Q: The target is the Rad52/22 double-strand break repair protein from Thermus.

Its sequence: MNREIAQALQAPFPPSEVQWKVQTRSKDRKRGLAVAYVDARAVLNRLDEVVGPEGWYDTYEVLADRNTEDGRHVEVRCRLTILGITKEDVGEGDSLKAAFSDALKRAAVKFGVSRYLYSLPSQWVDLDDSGNIHPKALKRLQLLLVAEDEEEEDEI

The starting nanobody: AVQLQASGGGFVQPGGSLRLSCAASGFTFSIYSMGWFRQAPGKEREFVSAISKSIRFTYYADSVKGRFTISRDNSKNTVYLQMNSLRAEDTATYYCAAARGLFMDDESLVAYWGQGTQVTVSS

Predicted structure:
């Protein structure tokens, strides 16, 4: 895969396409570890835009689908082929749809798609009373994405 | 019917500038990457530049980097090529093209071709 294609696959997403979720909560549940991600649709759109819909394909294998006391657990392997190069990863979820989407996103990260989001500094933020990311913290998180995406006058 | 109508060619002195336009109809412009190719007499057609459907990504042949700028206006279904610092070797018929992916230097990825417009750079 040539360097320019690889760079286009790895390019940052616009902040409007980046979502935030709480991965881990503090013991008092007032703060949480925020992680950035993109949904599977953003991944598909990137693939189409860079190599075209005929420049890639994916195949899947269900590895596990069982019921546990914590709910349904599904594990899926995705093999993602881009311009004849195949990379694979395993995703999981509480449904086939969730596991398929997770597997695709993980396989795409191996081509660099959205990988920069995993390199962001750890972001422990205030949570609201419902356990969601506080609106003020969400504004700061979005500013972090802008700083990573473009040159800025100063960082404070 | 799909049409890609290129215009803006002409005669120009070395060092001069031209702006090419390509008006598109007959297909959904906003889902295609757009690009320019050129062909000089006796030579194979070569890739010049491309721009993605979102406008965010551009791609240039090495021979034109820094001199040519591709742009598009999705509201007018039009792609442009601003050509500056023109040289004799830029003389060619210029063709616009539509593809579903940015890296259309592989011509097999091109879905639609336009008619050409002549650019001649001469003293």
């Amino acid at each position: 895969m040539n360097r320019e294609i690889a760079q286009a696959l790895q390019a940052p997403f616009p902040p409007s396409e980046v979502q935030w979720k709480v991965q881990t909560r503090s013991k008092d549940r007032k703060r949480g570890l925020a992680v950035a991600y993109v949904d599977a649709r953003a991944v598909l759109n990137r693939l189409d835009e860079v190599v075209g819909p005929e420049g890639w394909y994916d195949t899947y294998e269900v590895l596990a689908d069982r019921n546990t006391e914590d709910g349904r657990h599904v594990e899926v392997r995705c093999r993602l082929t881009i311009l004849g190069i195949t990379k694979e990863d395993v995703g999981e979820g509480d449904s086939l749809k969730a596991a398929f989407s997770d597997a695709l996103k993980r396989a795409a990260v191996k081509f660099g798609v959205s990988r920069y989001l995993y390199s962001l500094p750890s972001q422990w933020v205030d949570l609201d009373d419902s356990g969601n990311i506080h609106p003020k913290a969400l504004k700061r998180l979005q500013l972090l994405l802008v700083a990573e995406d473009e040159e800025e006058e100063d960082e404070i | 019917a799909v049409q890609l109508q290129a215009s803006g060619g002409g005669f120009v002195q070395p060092g001069g500038s031209l702006r090419l336009s390509c008006a598109a109809s007959g297909f959904t412009f906003s889902i295609y990457s757009m690009g320019w190719f050129r062909q000089a007499p006796g030579k194979e057609r070569e890739f010049v530049s491309a721009i993605s459907k979102s406008i965010r990504f551009t791609y240039y042949a090495d021979s034109v980097k820094g001199r040519f700028t591709i742009s598009r206006d999705n509201s007018k279904n039009t792609v442009y090529l601003q050509m500056n610092s023109l040289r004799a070797e830029d003389t060619a018929t210029y063709y616009c093209a539509a593809a579903r992916g940015l890296f259309m230097d592989d011509e097999s990825l091109v879905a639609y071709w336009g008619q050409g417009t002549q650019v001649t750079v001469s003293s």

A: All structures and binding outcomes discussed here are computed predictions, not measurements.

Q: Numbering each chain sequentially, what does L102V in the binder's CDR3 do?

A: It is predicted to weaken binding. In the parent, the best design so far, L102 makes backbone-to-backbone hydrogen bonds with target E49 and V50. The mutant cannot be placed reliably, but valine branches close to the backbone and may disturb that pairing.

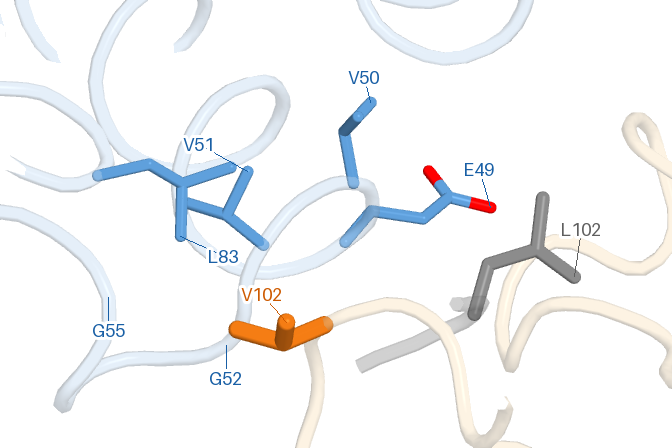
L102V is overlaid on the parent's pose, with the old side chain gray, the new one orange and target residues, including E49 and V50, blue. Each close-up shows one of several predicted models, with close polar atoms joined by dashes; the text counts only contacts that most of the models share.

Q: What about S54K, in CDR2?

A: Predicted affinity falls. Binder S54 hydrogen-bonds to target E49 through both backbone and side chain. Lysine's position is uncertain, but its favorable charge apparently cannot replace a short, well-placed hydroxyl.

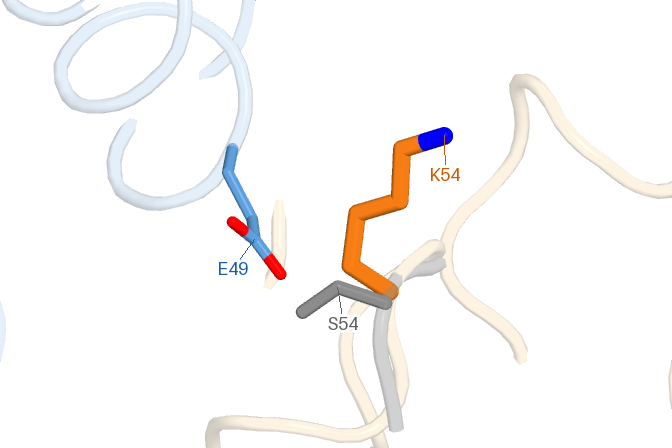
S54K is shown with target E49.

Q: And F57R, in the same loop?

A: The predicted effect is negative. Binder F57 rests against target A8, A11 and E49. No dependable pose emerges for the mutant, though a charged arginine probably suits those alanine methyl groups poorly.

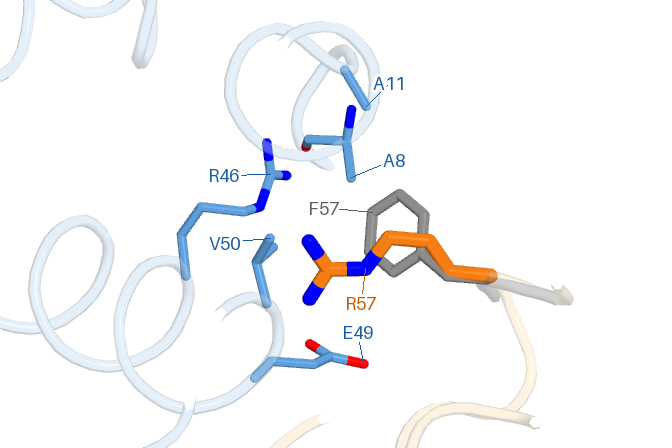
F57R is overlaid on the parent's pose near target A8, A11 and E49.

Q: How does S33Y in CDR1 fare?

A: It is predicted to weaken binding. Binder S33 only grazes target E49. Tyrosine may be too large for the gap, although its placement is unresolved.

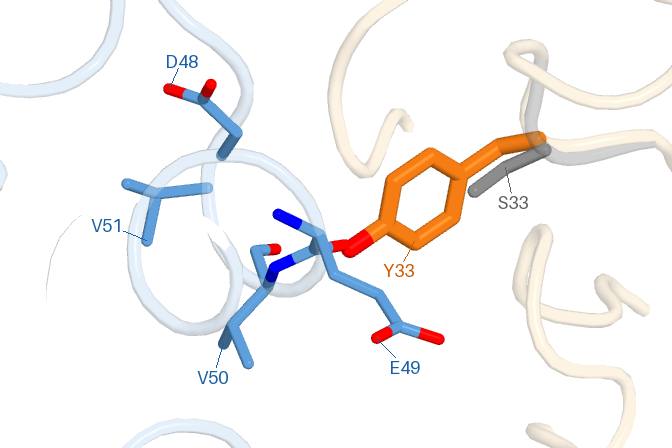
S33Y is superimposed on the parent's pose beside target D48 through V51.

Q: What happens with R100W in CDR3?

A: Predicted affinity falls. Binder R100 lies against target P53. Aromatic rings often stack well on proline, but this mutant has no trustworthy pose, and a flexible, positive side chain may suit the acidic surroundings better.

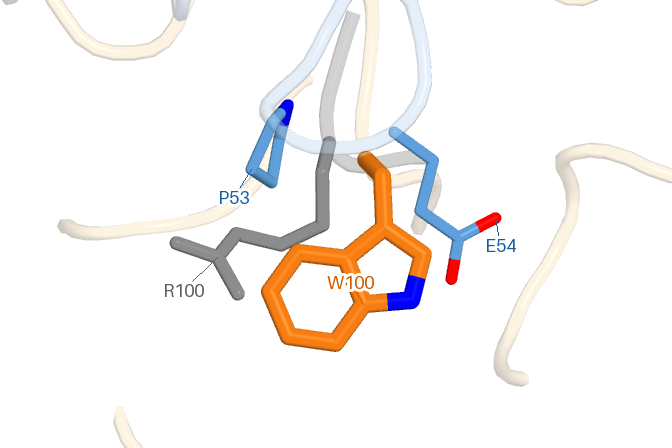
R100W appears with target P53 and E54.

Q: What does S52N in CDR2 do?

A: Its predicted effect is negative. Binder S52 sits against target E49 and hydrogen-bonds to it. The new contacts are uncertain, but asparagine's longer reach may misplace its hydrogen-bonding group.

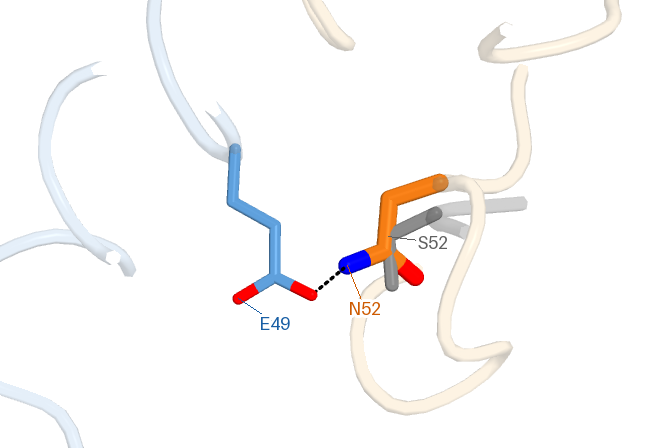
S52N is shown beside target E49.

Q: And S52Y?

A: This too is predicted to weaken binding, so the starting design remains the parent. Tyrosine cannot be positioned with confidence, but its hydroxyl lies much farther out than the one serine offers target E49. Both results suggest that this position needs something small.

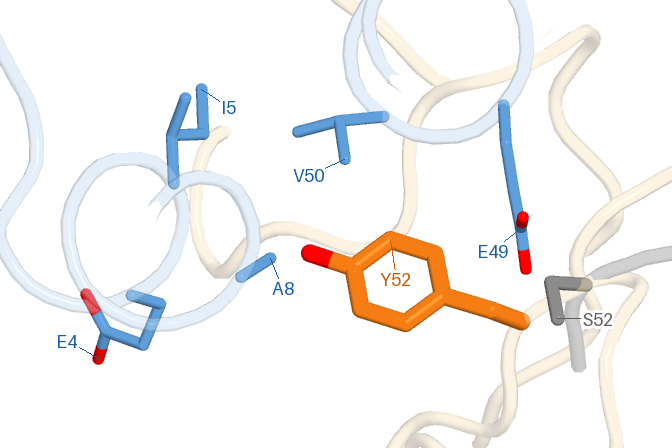
S52Y appears with target E4, I5, A8, E49 and V50.

Q: What comes of S33N?

A: Predicted affinity rises sharply, and this mutant becomes the parent. Where serine hardly reaches target E49, asparagine hydrogen-bonds to its backbone. Elsewhere, binder L102 gains contact with target I5, while binder Y59 loses its packing against target E4. The amide seems long enough to bridge the gap without tyrosine's bulk.

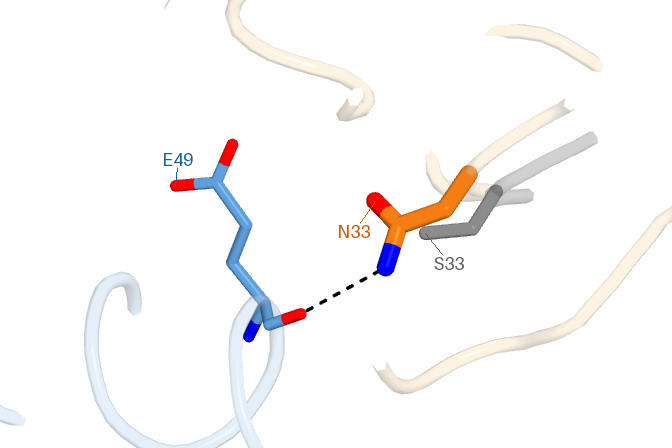
S33N is drawn with target E49.

Q: How does F57I compare with that parent?

A: It is predicted to weaken binding greatly. The parent's ring now covers target A8, A11, R46 and E49. The mutant's pose is unreliable, but since isoleucine is also hydrophobic, the ring's broad, flat shape probably matters.

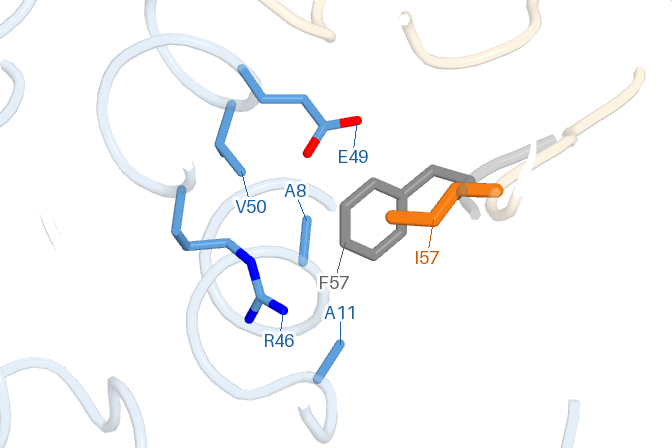
F57I is overlaid on the parent's pose near target A8, A11, R46 and E49.

Q: What about F57Y together with Y59M?

A: The predicted effect is strongly negative. One change adds a hydroxyl to the binder's well-packed ring, and the other replaces a CDR2 tyrosine that only brushes target E4 and A8. With the changes combined and the pose uncertain, neither can be singled out.

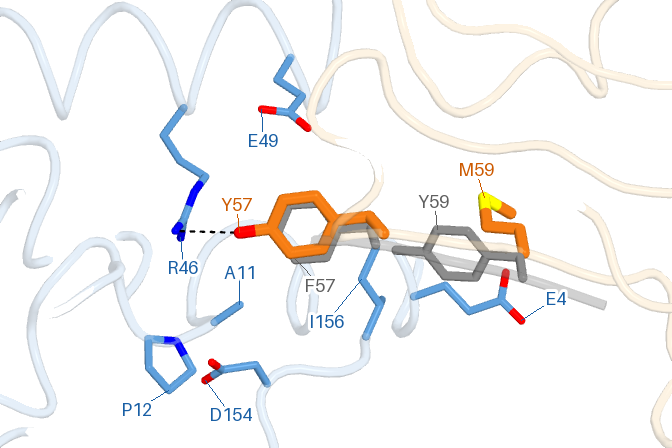
F57Y and Y59M appear with target residues including E4, A11, R46 and E49.

Q: And R100H with D105G, both in CDR3?

A: Predicted affinity falls steeply. In the parent, R100 leans on target P53, while D105 hydrogen-bonds to target N2 and sits near the like-charged target E4. Removing that possible repulsion does not rescue the pair, and without a credible pose the cause stays open.

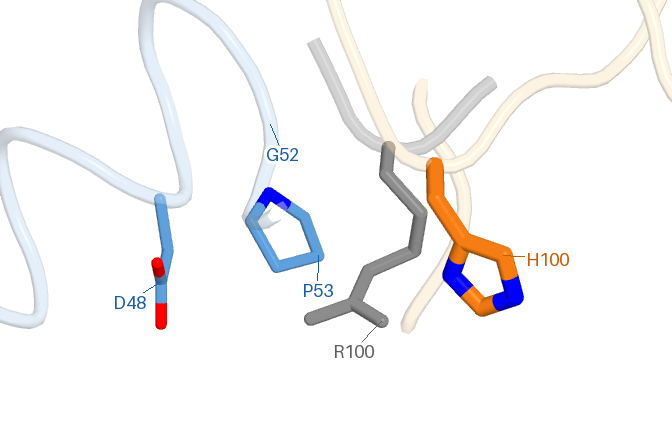
R100H is shown with target D48, G52 and P53.

Q: What do M104F and D105Y do together?

A: They are predicted to strengthen binding, and both carry forward. Binder M104 touches target E4, whereas F104 reaches both E4 and I5. Binder Y105 also settles against I5, giving up aspartate's hydrogen bond to target N2 and its charge near E4. Better hydrophobic coverage and less repulsion plausibly help, though this mutant cannot divide the credit.

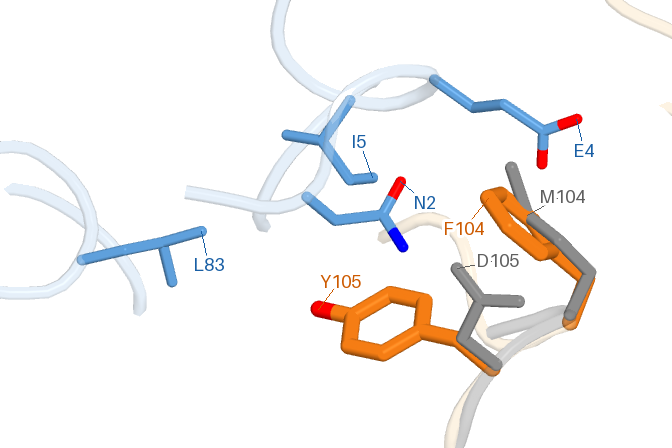
M104F and D105Y are drawn with target N2, E4, I5 and L83.

Q: How does F57M fare?

A: Predicted affinity falls a long way. Methionine keeps contact with target A8 and E49 but not A11 or R46. Neighboring binder R56 also loses its hydrogen bond to the backbone of target P12, along with its proximity to the like-charged R46. The ring may therefore both cover this patch and help position its neighbor.

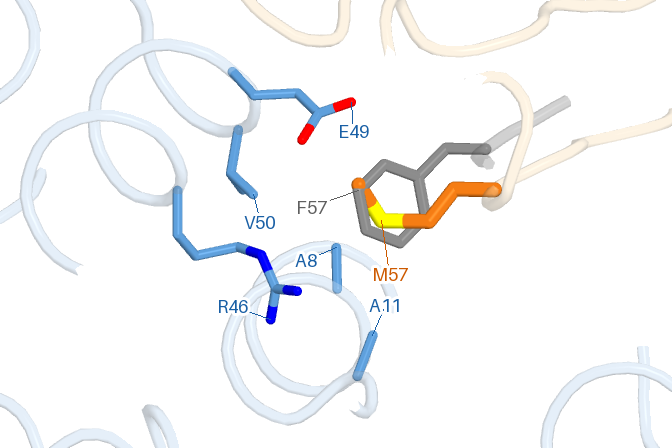
F57M appears with target A8, A11, R46, E49 and V50.

Q: What about S52R with F57V?

A: The pair is predicted to weaken binding severely. It replaces both a serine bonded to target E49 and the ring covering target A8, A11, R46 and E49. The new contacts are unresolved, and earlier mutants at both positions suggest that either change could be costly.

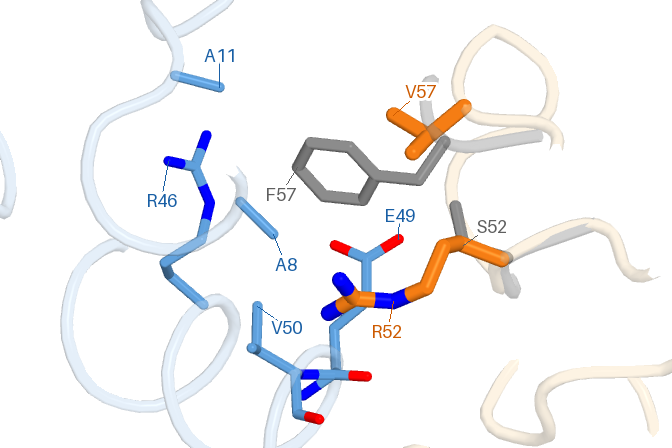
F57V and S52R are overlaid on the parent's pose near target A8, A11, R46 and E49.

Q: What does K53H in CDR2 do?

A: The predicted effect is positive, making this the new parent. Lysine and histidine both lie against target E49, so the contacts do not explain the gain.

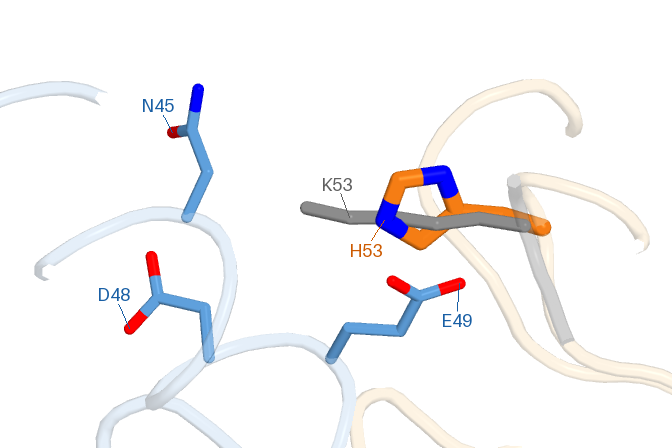
K53H is shown with target N45, D48 and E49.

Q: And Y105D, restoring the original residue?

A: Predicted affinity falls, so tyrosine stays. Binder Y105 rests on target I5, while aspartate finds no lasting contact. This isolates an advantage for tyrosine when binder F104 is present, probably from covering that hydrophobic side chain.

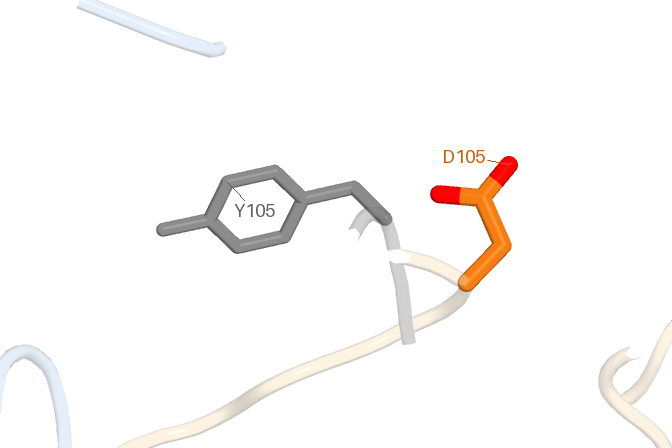
Y105D is shown with the parent overlaid on the mutant's pose and no target residue near enough to draw.

Q: What happens with H53K plus L109A?

A: The predicted effect is strongly negative, and neither is kept. Binder residue 53 still touches target E49, and CDR3 residue 109 has no stable target contact in either form, yet binder R100 loses a salt bridge that the parent makes with target D48. Undoing K53H probably explains part of the fall; L109 might also support the loop's shape.

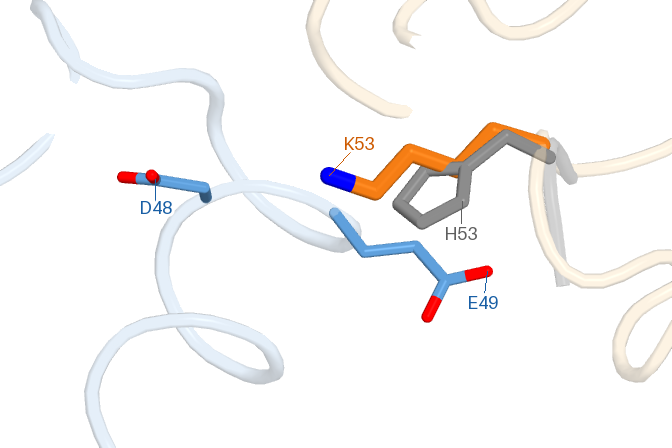
H53K appears with target D48 and E49.

Q: And S54G with R100G?

A: Predicted affinity falls sharply, leaving the parent unchanged. Binder G54 keeps the backbone hydrogen bond to target E49 but loses the side-chain one. Binder G100 merely skims target D48 and G52, without arginine's salt bridge to D48 or its packing against P53. Either loss could matter, as could glycine's flexibility.

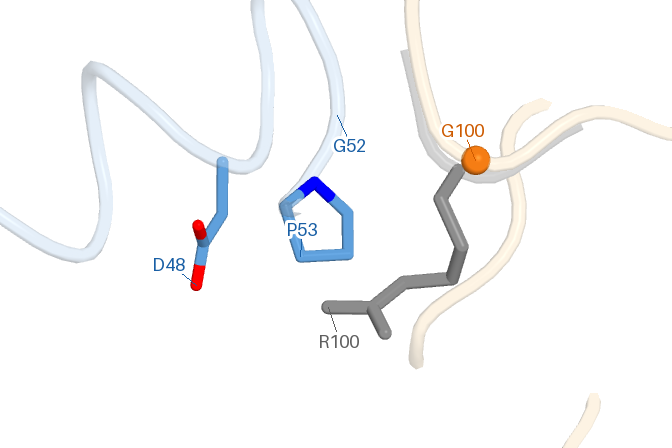
R100G is drawn with target D48, G52 and P53.

Q: Which design comes out best overall?

A: The one carrying S33N, K53H, M104F and D105Y. It is predicted to bind far more strongly than the start, with a confidently modelled interface.

Its sequence: AVQLQASGGGFVQPGGSLRLSCAASGFTFSIYNMGWFRQAPGKEREFVSAISHSIRFTYYADSVKGRFTISRDNSKNTVYLQMNSLRAEDTATYYCAAARGLFFYDESLVAYWGQGTQVTVSS

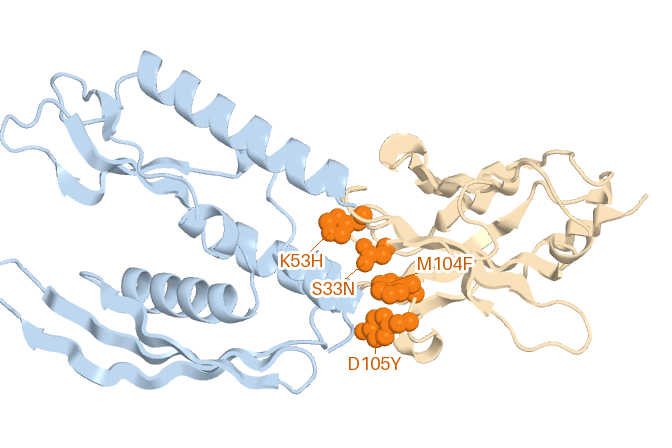
The whole final complex shows the target in pale blue, the binder in pale orange and the side chains that differ from the start as orange spheres.

Q: What does this target want from a binder?

A: The predictions favor compact hydrogen-bonding residues around target E49: serines at binder positions 52 and 54, and asparagine at 33 to reach its backbone. Histidine is preferred to lysine at 53.

Phenylalanine is favored at binder position 57, covering target A8, A11, R46 and E49. Beside it, binder R56, never itself changed, bonds to the backbone of target P12 and forms a salt bridge with target D149.

In CDR3, the predictions favor arginine at 100 for target D48 and P53, leucine at 102 for packing and backbone pairing with target V50, and aromatic rings at 104 and 105 over target I5, with the tyrosine better supported individually.

They argue against enlarging binder S52 or S54, placing a bulky ring at 33, or replacing F57, R100 or L102. Adding positive charge simply because target E49 is acidic is also disfavored: size and hydrogen-bond geometry appear to matter more there.